Side-chain replacements in a minibinder against a Sphingobacteriaceae lysozyme

The target is a lysozyme from Sphingobacteriaceae: MKIDIAGKTFLFNEEGLRLKAYKDSAGVWTIGIGCTYYPDGRKVKEGDTISKEQAYNLFDNVVRNYEAAVNNGVRLPLTQNQFNALVSFCYNVGVAGFSNSTLLQRINSRANEEQIRQQFNRWITAGGQVSKTLVERRKREANLFFKP

The starting binder is: DKVLEELKEVGKKHFDKVKEKKLPNGVIQLKLSNKDVPMVVTYASLPDNKLLEIFGVHKEGEKAIEEIIKIKEKYGFNLVIHSNKKILEEKLLQ

The predicted pose of the binder on its target:
């Protein structure tokens, strides 16, 4: 499967789209949807700008990796909404986190909605602390997963 | 595995500590640390996708990232370098 335009829009809202370079919390120059290095290996620098189209192209190249992880990990048919939610989750936590998650195990074992939501809600910490931003993101991803 | 050995050598060159963890499904995690400031590199060989991921980008890790970029070009890996708003979460990723 591949994410559709609704899945891309969901991820853009979750990650934030920036067309002008900004410093992240660690002082690293960042652009687009969390990009710190361009595909050619150049580092993002102060003053860099990209168009919306360039941001979408950067994102499309990156997202293929997370689509592949979801397609390879999930052994049951998914709805488009379920696929989009899992790609968003996988992008945020990484392929290692997703592929080894109890969330993935519960999905593959046909766990009920409460059990699956509980597993989304385990992925809420940053730097050893609960992040309200991540709590809300997990809720939105779980809501998308269960959206008809 | 030449890719893993080259990644470990980059880690030893630039960091005080290099910890390897083998995860299910053939995923390997390298935690590269200087004085408790980690940069995590994951190495995954999926059926249609050879992937390196980097989490925890910081100034002291930039030289290592440059060498990892060369490794990904040499061996035909995809590389995703995550912004610091990403999680280094769960003991699974330590």
């Amino acid at each position: 499967m591949k994410i559709d335009i609704a899945g891309k829009t969901f991820l853009f809202n979750e990650e934030g789209l920036r067309l002008k370079a900004y410093k992240d919390s660690a002082g690293v120059w960042t652009i687009g949807i969390g990009c710190t290095y361009y595909p050619d290996g150049r580092k993002v620098k102060e003053g860099d700008t990209i168009s919306k189209e360039q941001a979408y192209n950067l994102f499309d190249n990156v997202v293929r990796n997370y689509e592949a992880a979801v397609n390879n990990g999930v052994r049951l048919p998914l709805t488009q909404n379920q696929f989009n939610a899992l790609v968003s989750f996988c992008y945020n936590v990484g392929v290692a986190g997703f592929s080894n998650s109890t969330l993935l195990q519960r999905i593959n074992s046909r766990a009920n909605e409460e059990q699956i939501r509980q597993q989304f809600n385990r992925w809420i910490t940053a730097g050893g602390q609960v992040s309200k931003t991540l709590v809300e993101r997990r809720k939105r991803e779980a809501n998308l997963f269960f959206k008809p | 595995d030449k890719v893993l050995e080259e990644l470990k050598e980059v880690g030893k060159k630039h960091f005080d500590k290099v910890k390897e963890k083998k995860l299910p499904n053939g995923v390997i995690q390298l935690k590269l640390s200087n004085k408790d400031v980690p940069m995590v590199v994951t190495y995954a060989s999926l059926p249609d996708n050879k992937l390196l991921e980097i989490f925890g980008v910081h100034k002291e890790g930039e030289k290592a990232i440059e060498e990892i970029i060369k490794i990904k070009e040499k061996y035909g890996f995809n590389l995703v370098i995550h912004s610091n708003k990403k999680i280094l979460e769960e003991k699974l990723l330590q």

All structures and binding effects here are predictions, not measurements, and may be mistaken.

The first variant, E90D, shortened an acidic binder loop residue that had no steady contact with the target. Predicted affinity was essentially unchanged, and the starting design remained the reference, the best design so far. D90 made no lasting contact either, so side-chain length probably mattered little here.

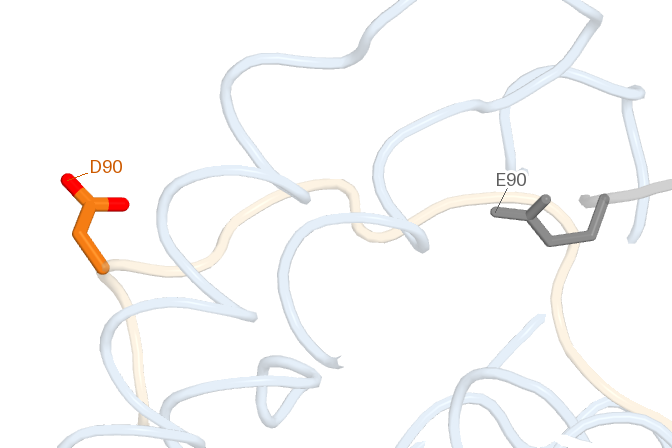
E90D, with the old side chain in gray and the new one in orange; target residues, blue in these close-ups, are too distant to appear. Only one of the repeated predictions is pictured each time, with dashes for its possible hydrogen bonds; the discussion ignores those that don't recur across predictions.

E53Q replaced a glutamate in binder strand 4 that lay against target Y66, G94 and V95 and hydrogen-bonded to Y66 and the V95 backbone. The result was a large predicted loss, and E53 stayed. The variant could not be placed confidently on the target. Glutamine swaps a charged acceptor oxygen for a donor group, which may not suit a site offering a tyrosine hydroxyl and a backbone NH.

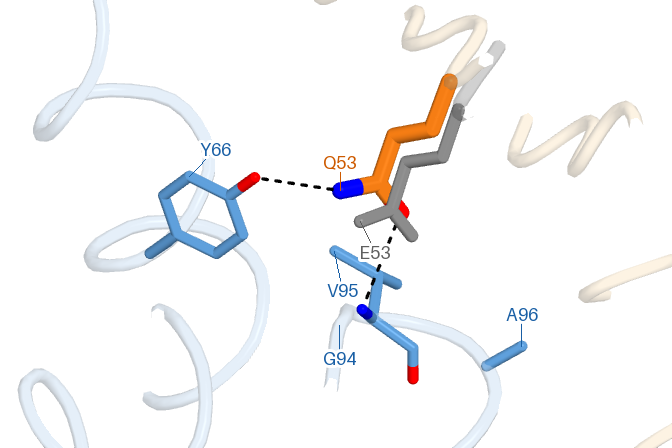
E53Q, with target Y66, G94, V95 and A96.

K91L replaced a binder loop lysine with no consistent target contact. It brought a large predicted gain and became the reference. L91 only grazed target V93, but binder L88 now rested on target V93 and W123, and binder H82 shifted from target Y66 to Y91. Exchanging a charge for a nonpolar group may have helped the loop settle against this hydrophobic patch.

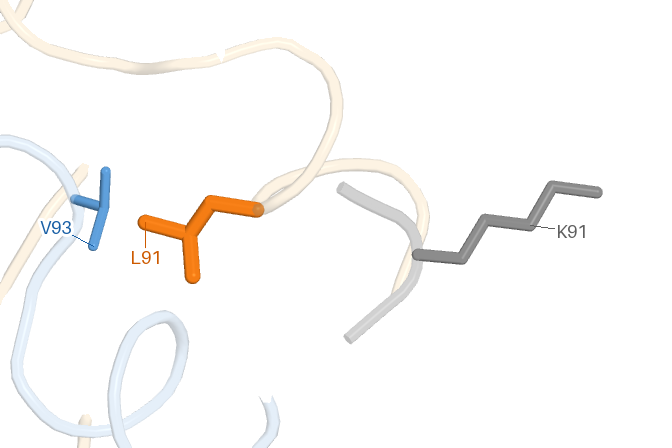
K91L, with target V93.

In binder strand 4, F55R replaced a ring that covered target V93 and G94. Predicted affinity was lower, so F55 was retained. R55 hydrogen-bonded to the backbone of target N92 but gave up the packing. A flat, nonpolar ring probably fits the surface over a glycine better than a flexible, charged chain.

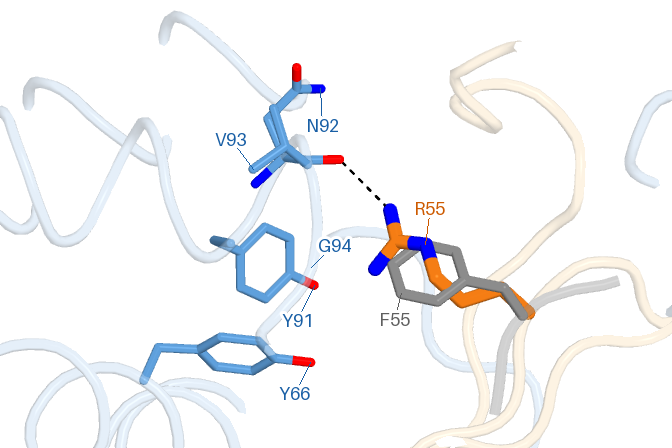
F55R, with target Y66, Y91, N92, V93 and G94.

D36N removed the charge from a binder loop residue with no regular target partner. The prediction hardly moved, and the reference stood. N36 also stayed clear of the target, which likely explains the indifference.

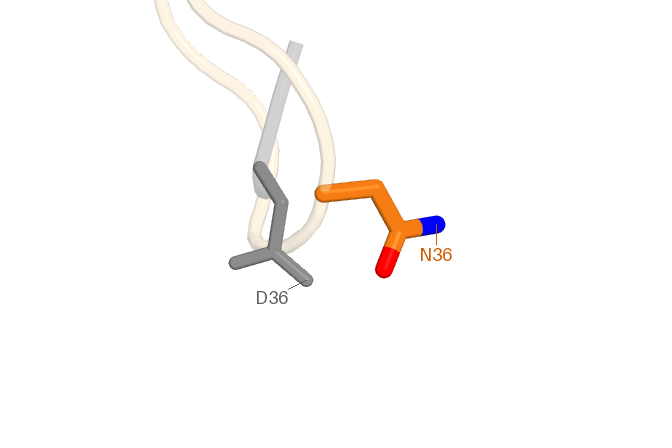
D36N, with no target residue near enough to show.

L23K/T42L changed binder strands 1 and 3, where L23 touched target A96 and N100 and T42 touched A96. The pair caused a large predicted loss and was discarded. Neither new residue held a contact, and binder V27 also left A96. The cluster around this small target side chain seems to have been disrupted, though the added charge and the added bulk cannot be judged separately.

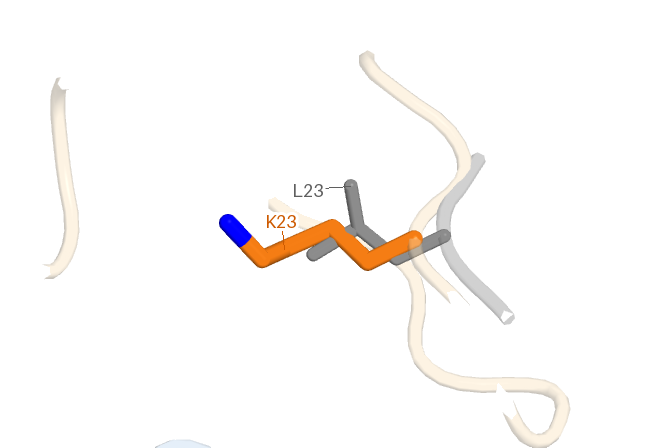
L23K from the L23K/T42L variant, with no target residue within drawing range.

K85R/L88A altered the binder loop where K85 brushed target S25 and L88 lay against target V93, W123 and L134. There was no clear predicted change, and neither replacement was kept. R85 formed a salt bridge with target E15, while A88 touched only W123. The new ion pair may have offset the reduced packing, or both effects may have been small.

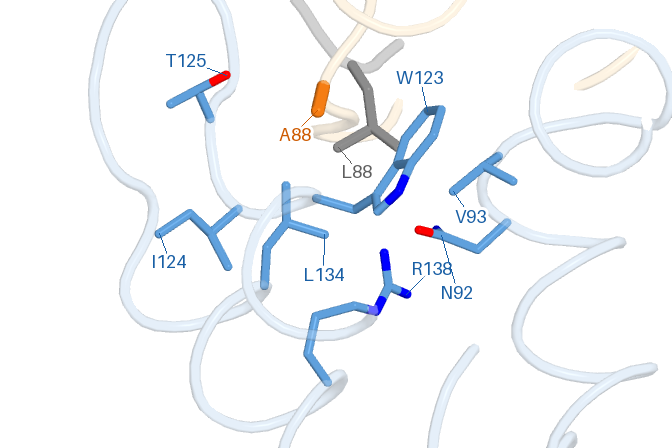
L88A from the K85R/L88A variant, with target residues including V93, W123 and L134.

E89S shortened a binder loop residue that packed against target T125, paired with it backbone to backbone, and hydrogen-bonded to the G128 backbone. Predicted affinity was much lower, and E89 stayed. S89 touched target W123 instead, while binder L88 lost W123 and binder L23 lost target A96 and N100. The long glutamate probably helps hold the loop in position, so even backbone bonds can depend on a side chain.

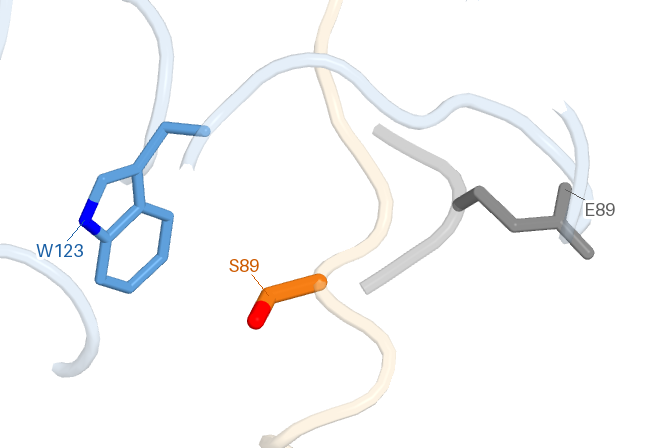
E89S, with target W123.

L51I moved the branch point of a leucine in binder strand 4 that sat against target N65 and V95. A predicted loss followed, leaving the reference as it was. I51 touched the same residues, so the contacts do not explain the result. Branching nearer the backbone may simply fit less well.

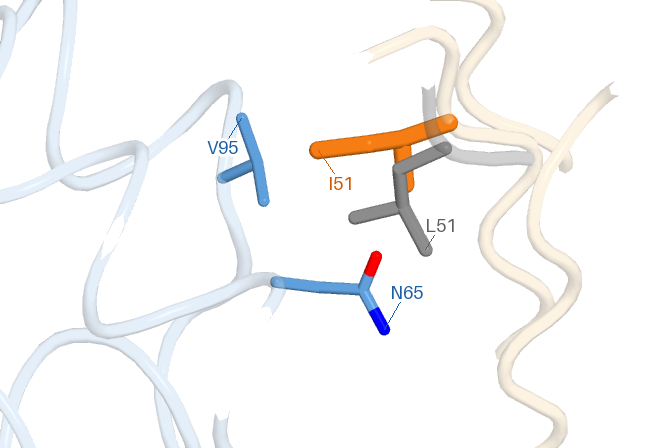
L51I, with target N65 and V95.

L91N put a polar side chain of similar size in place of the binder leucine that lightly touched target V93. Predicted affinity was lower, and leucine remained. N91 packed against V93 and hydrogen-bonded to its backbone, but binder L88 lost target V93 and W123. Those contacts were also absent with lysine at 91, suggesting that a nonpolar residue here supports the surrounding loop.

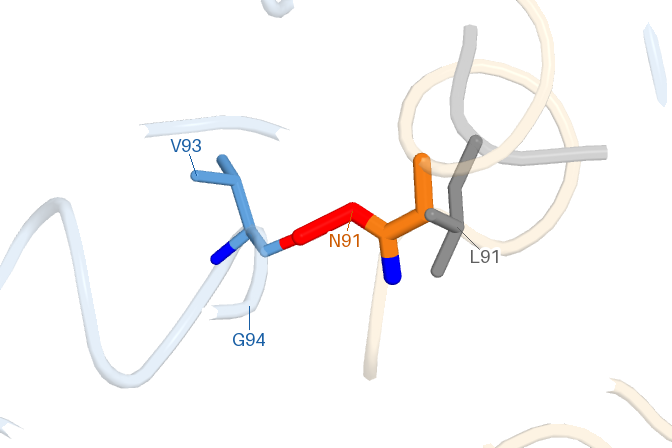
L91N, with target V93 and G94.

P24K/I69Q replaced a binder loop proline touching target N100 and an isoleucine in binder helix 2 touching target Y37 and G41. The variant was about level in predicted affinity and was not adopted. K24 stayed against N100 and bonded to it through its own backbone, while Q69 lost Y37 but hydrogen-bonded to the G41 backbone. Polar contacts may have roughly compensated for lost packing.

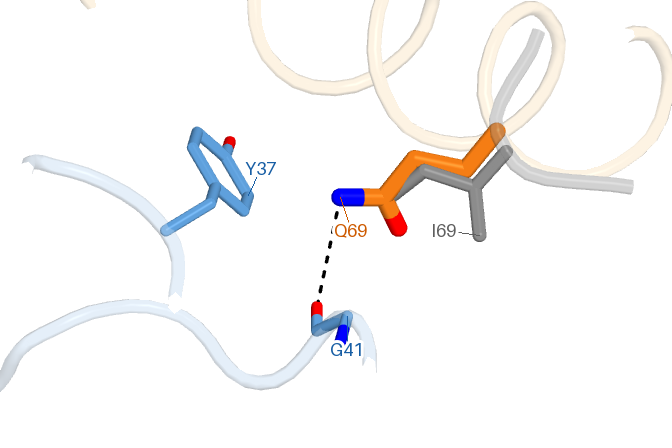
I69Q from the P24K/I69Q variant, with target Y37 and G41.

N49L/K86E combined replacements in binder strand 4 and a loop. N49 had hydrogen-bonded to target N65 and touched N65 and A68, whereas K86 had no stable contact in the reference. Together they gave a predicted gain and became the new reference. L49 spread across target N65, A68 and A69, and E86 hydrogen-bonded to target S131. Binder P47 and E89 also gained hydrogen bonds, to target N72 and the G127 backbone respectively. Leucine plausibly suits this alanine-rich helix face, but either replacement, or both, could be responsible.

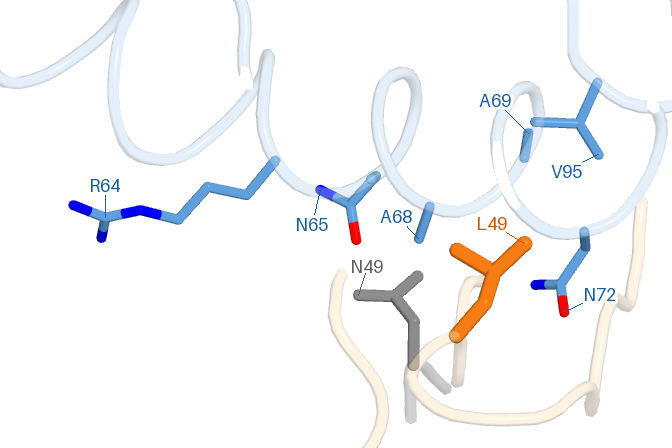
N49L from the N49L/K86E variant, with target residues including N65, A68 and A69.

H58P replaced a binder loop histidine that lacked a persistent target contact. Predicted affinity held about steady, and the reference was unchanged. P58 found no partner either, and the loop apparently tolerated its rigidity.

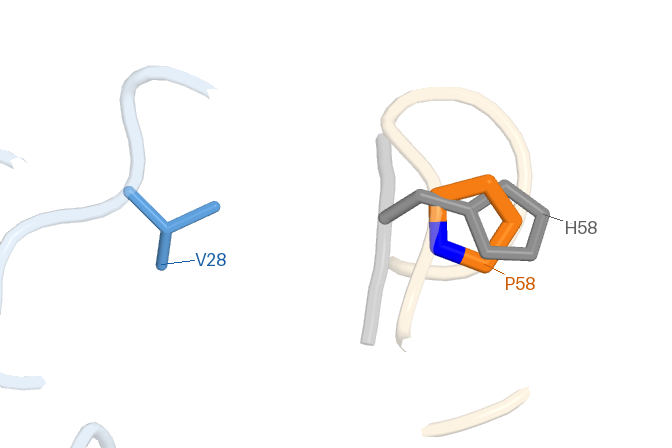
H58P, with target V28.

L51R/E90K introduced positive charges where binder L51 touched target N65 and binder E90 now lay against target W123. This produced a large predicted loss, and both were dropped. No reliable bound arrangement emerged. Arginine may fit poorly where even isoleucine was unfavorable, and lysine may be repelled by nearby target R122 and R138, but their effects were not separated.

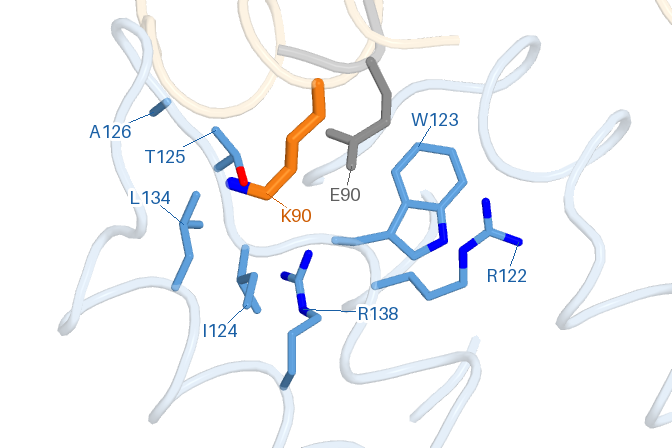
E90K from the L51R/E90K variant, with target residues including R122, W123 and R138.

Q29M replaced a glutamine in binder strand 2 that rested on target A96. Neither a gain nor a loss was predicted, so Q29 stayed. M29 touched the same alanine, suggesting that either long side chain could supply this contact.

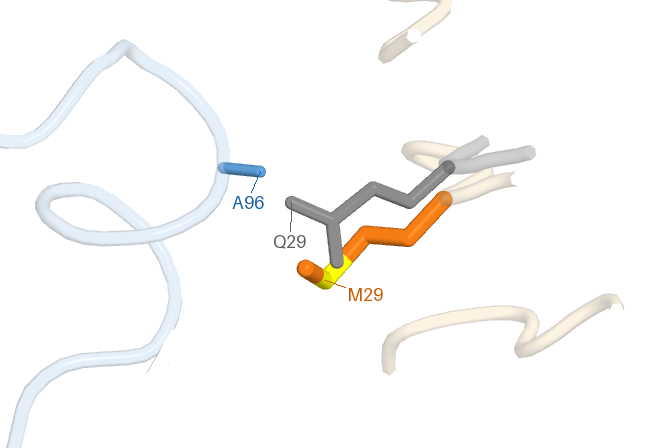
Q29M, with target A96.

The best design carried N49L/K86E/K91L, with a large predicted gain over the start and a confidently modelled interface.

Its sequence is: DKVLEELKEVGKKHFDKVKEKKLPNGVIQLKLSNKDVPMVVTYASLPDLKLLEIFGVHKEGEKAIEEIIKIKEKYGFNLVIHSNKEILEELLLQ

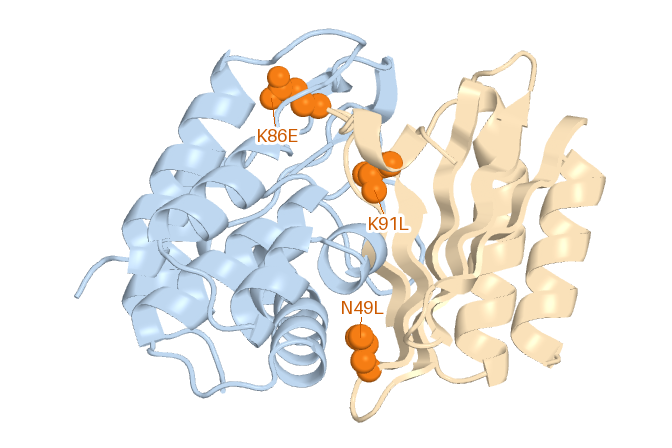
The final complex, with the target in pale blue, the binder in pale orange and the side chains that differ from the start as orange spheres.

For this target, the predictions favor a binder whose strand 4 places glutamate at 53 against target Y66 and the V95 backbone, phenylalanine at 55 over target V93 and G94, and leucine at 51 beside target N65. In the binder's loop, they favor nonpolar leucine at 91 near target V93 and glutamate at 89 along target T125 to G128. Binder L49 on the target's A68 and A69 and binder E86 beside target S131 are supported only as a pair, as is keeping binder L23 and T42 around target A96.

The predictions argue against glutamine at binder position 53, arginine at 55, isoleucine at 51, serine at 89, lysine or asparagine at 91, and the combinations L23K/T42L and L51R/E90K. A new hydrogen bond was not enough at 55 or 91, where packing was lost with it. Binder positions 29, 36 and 58 tolerated the replacements tried but offered no predicted gain.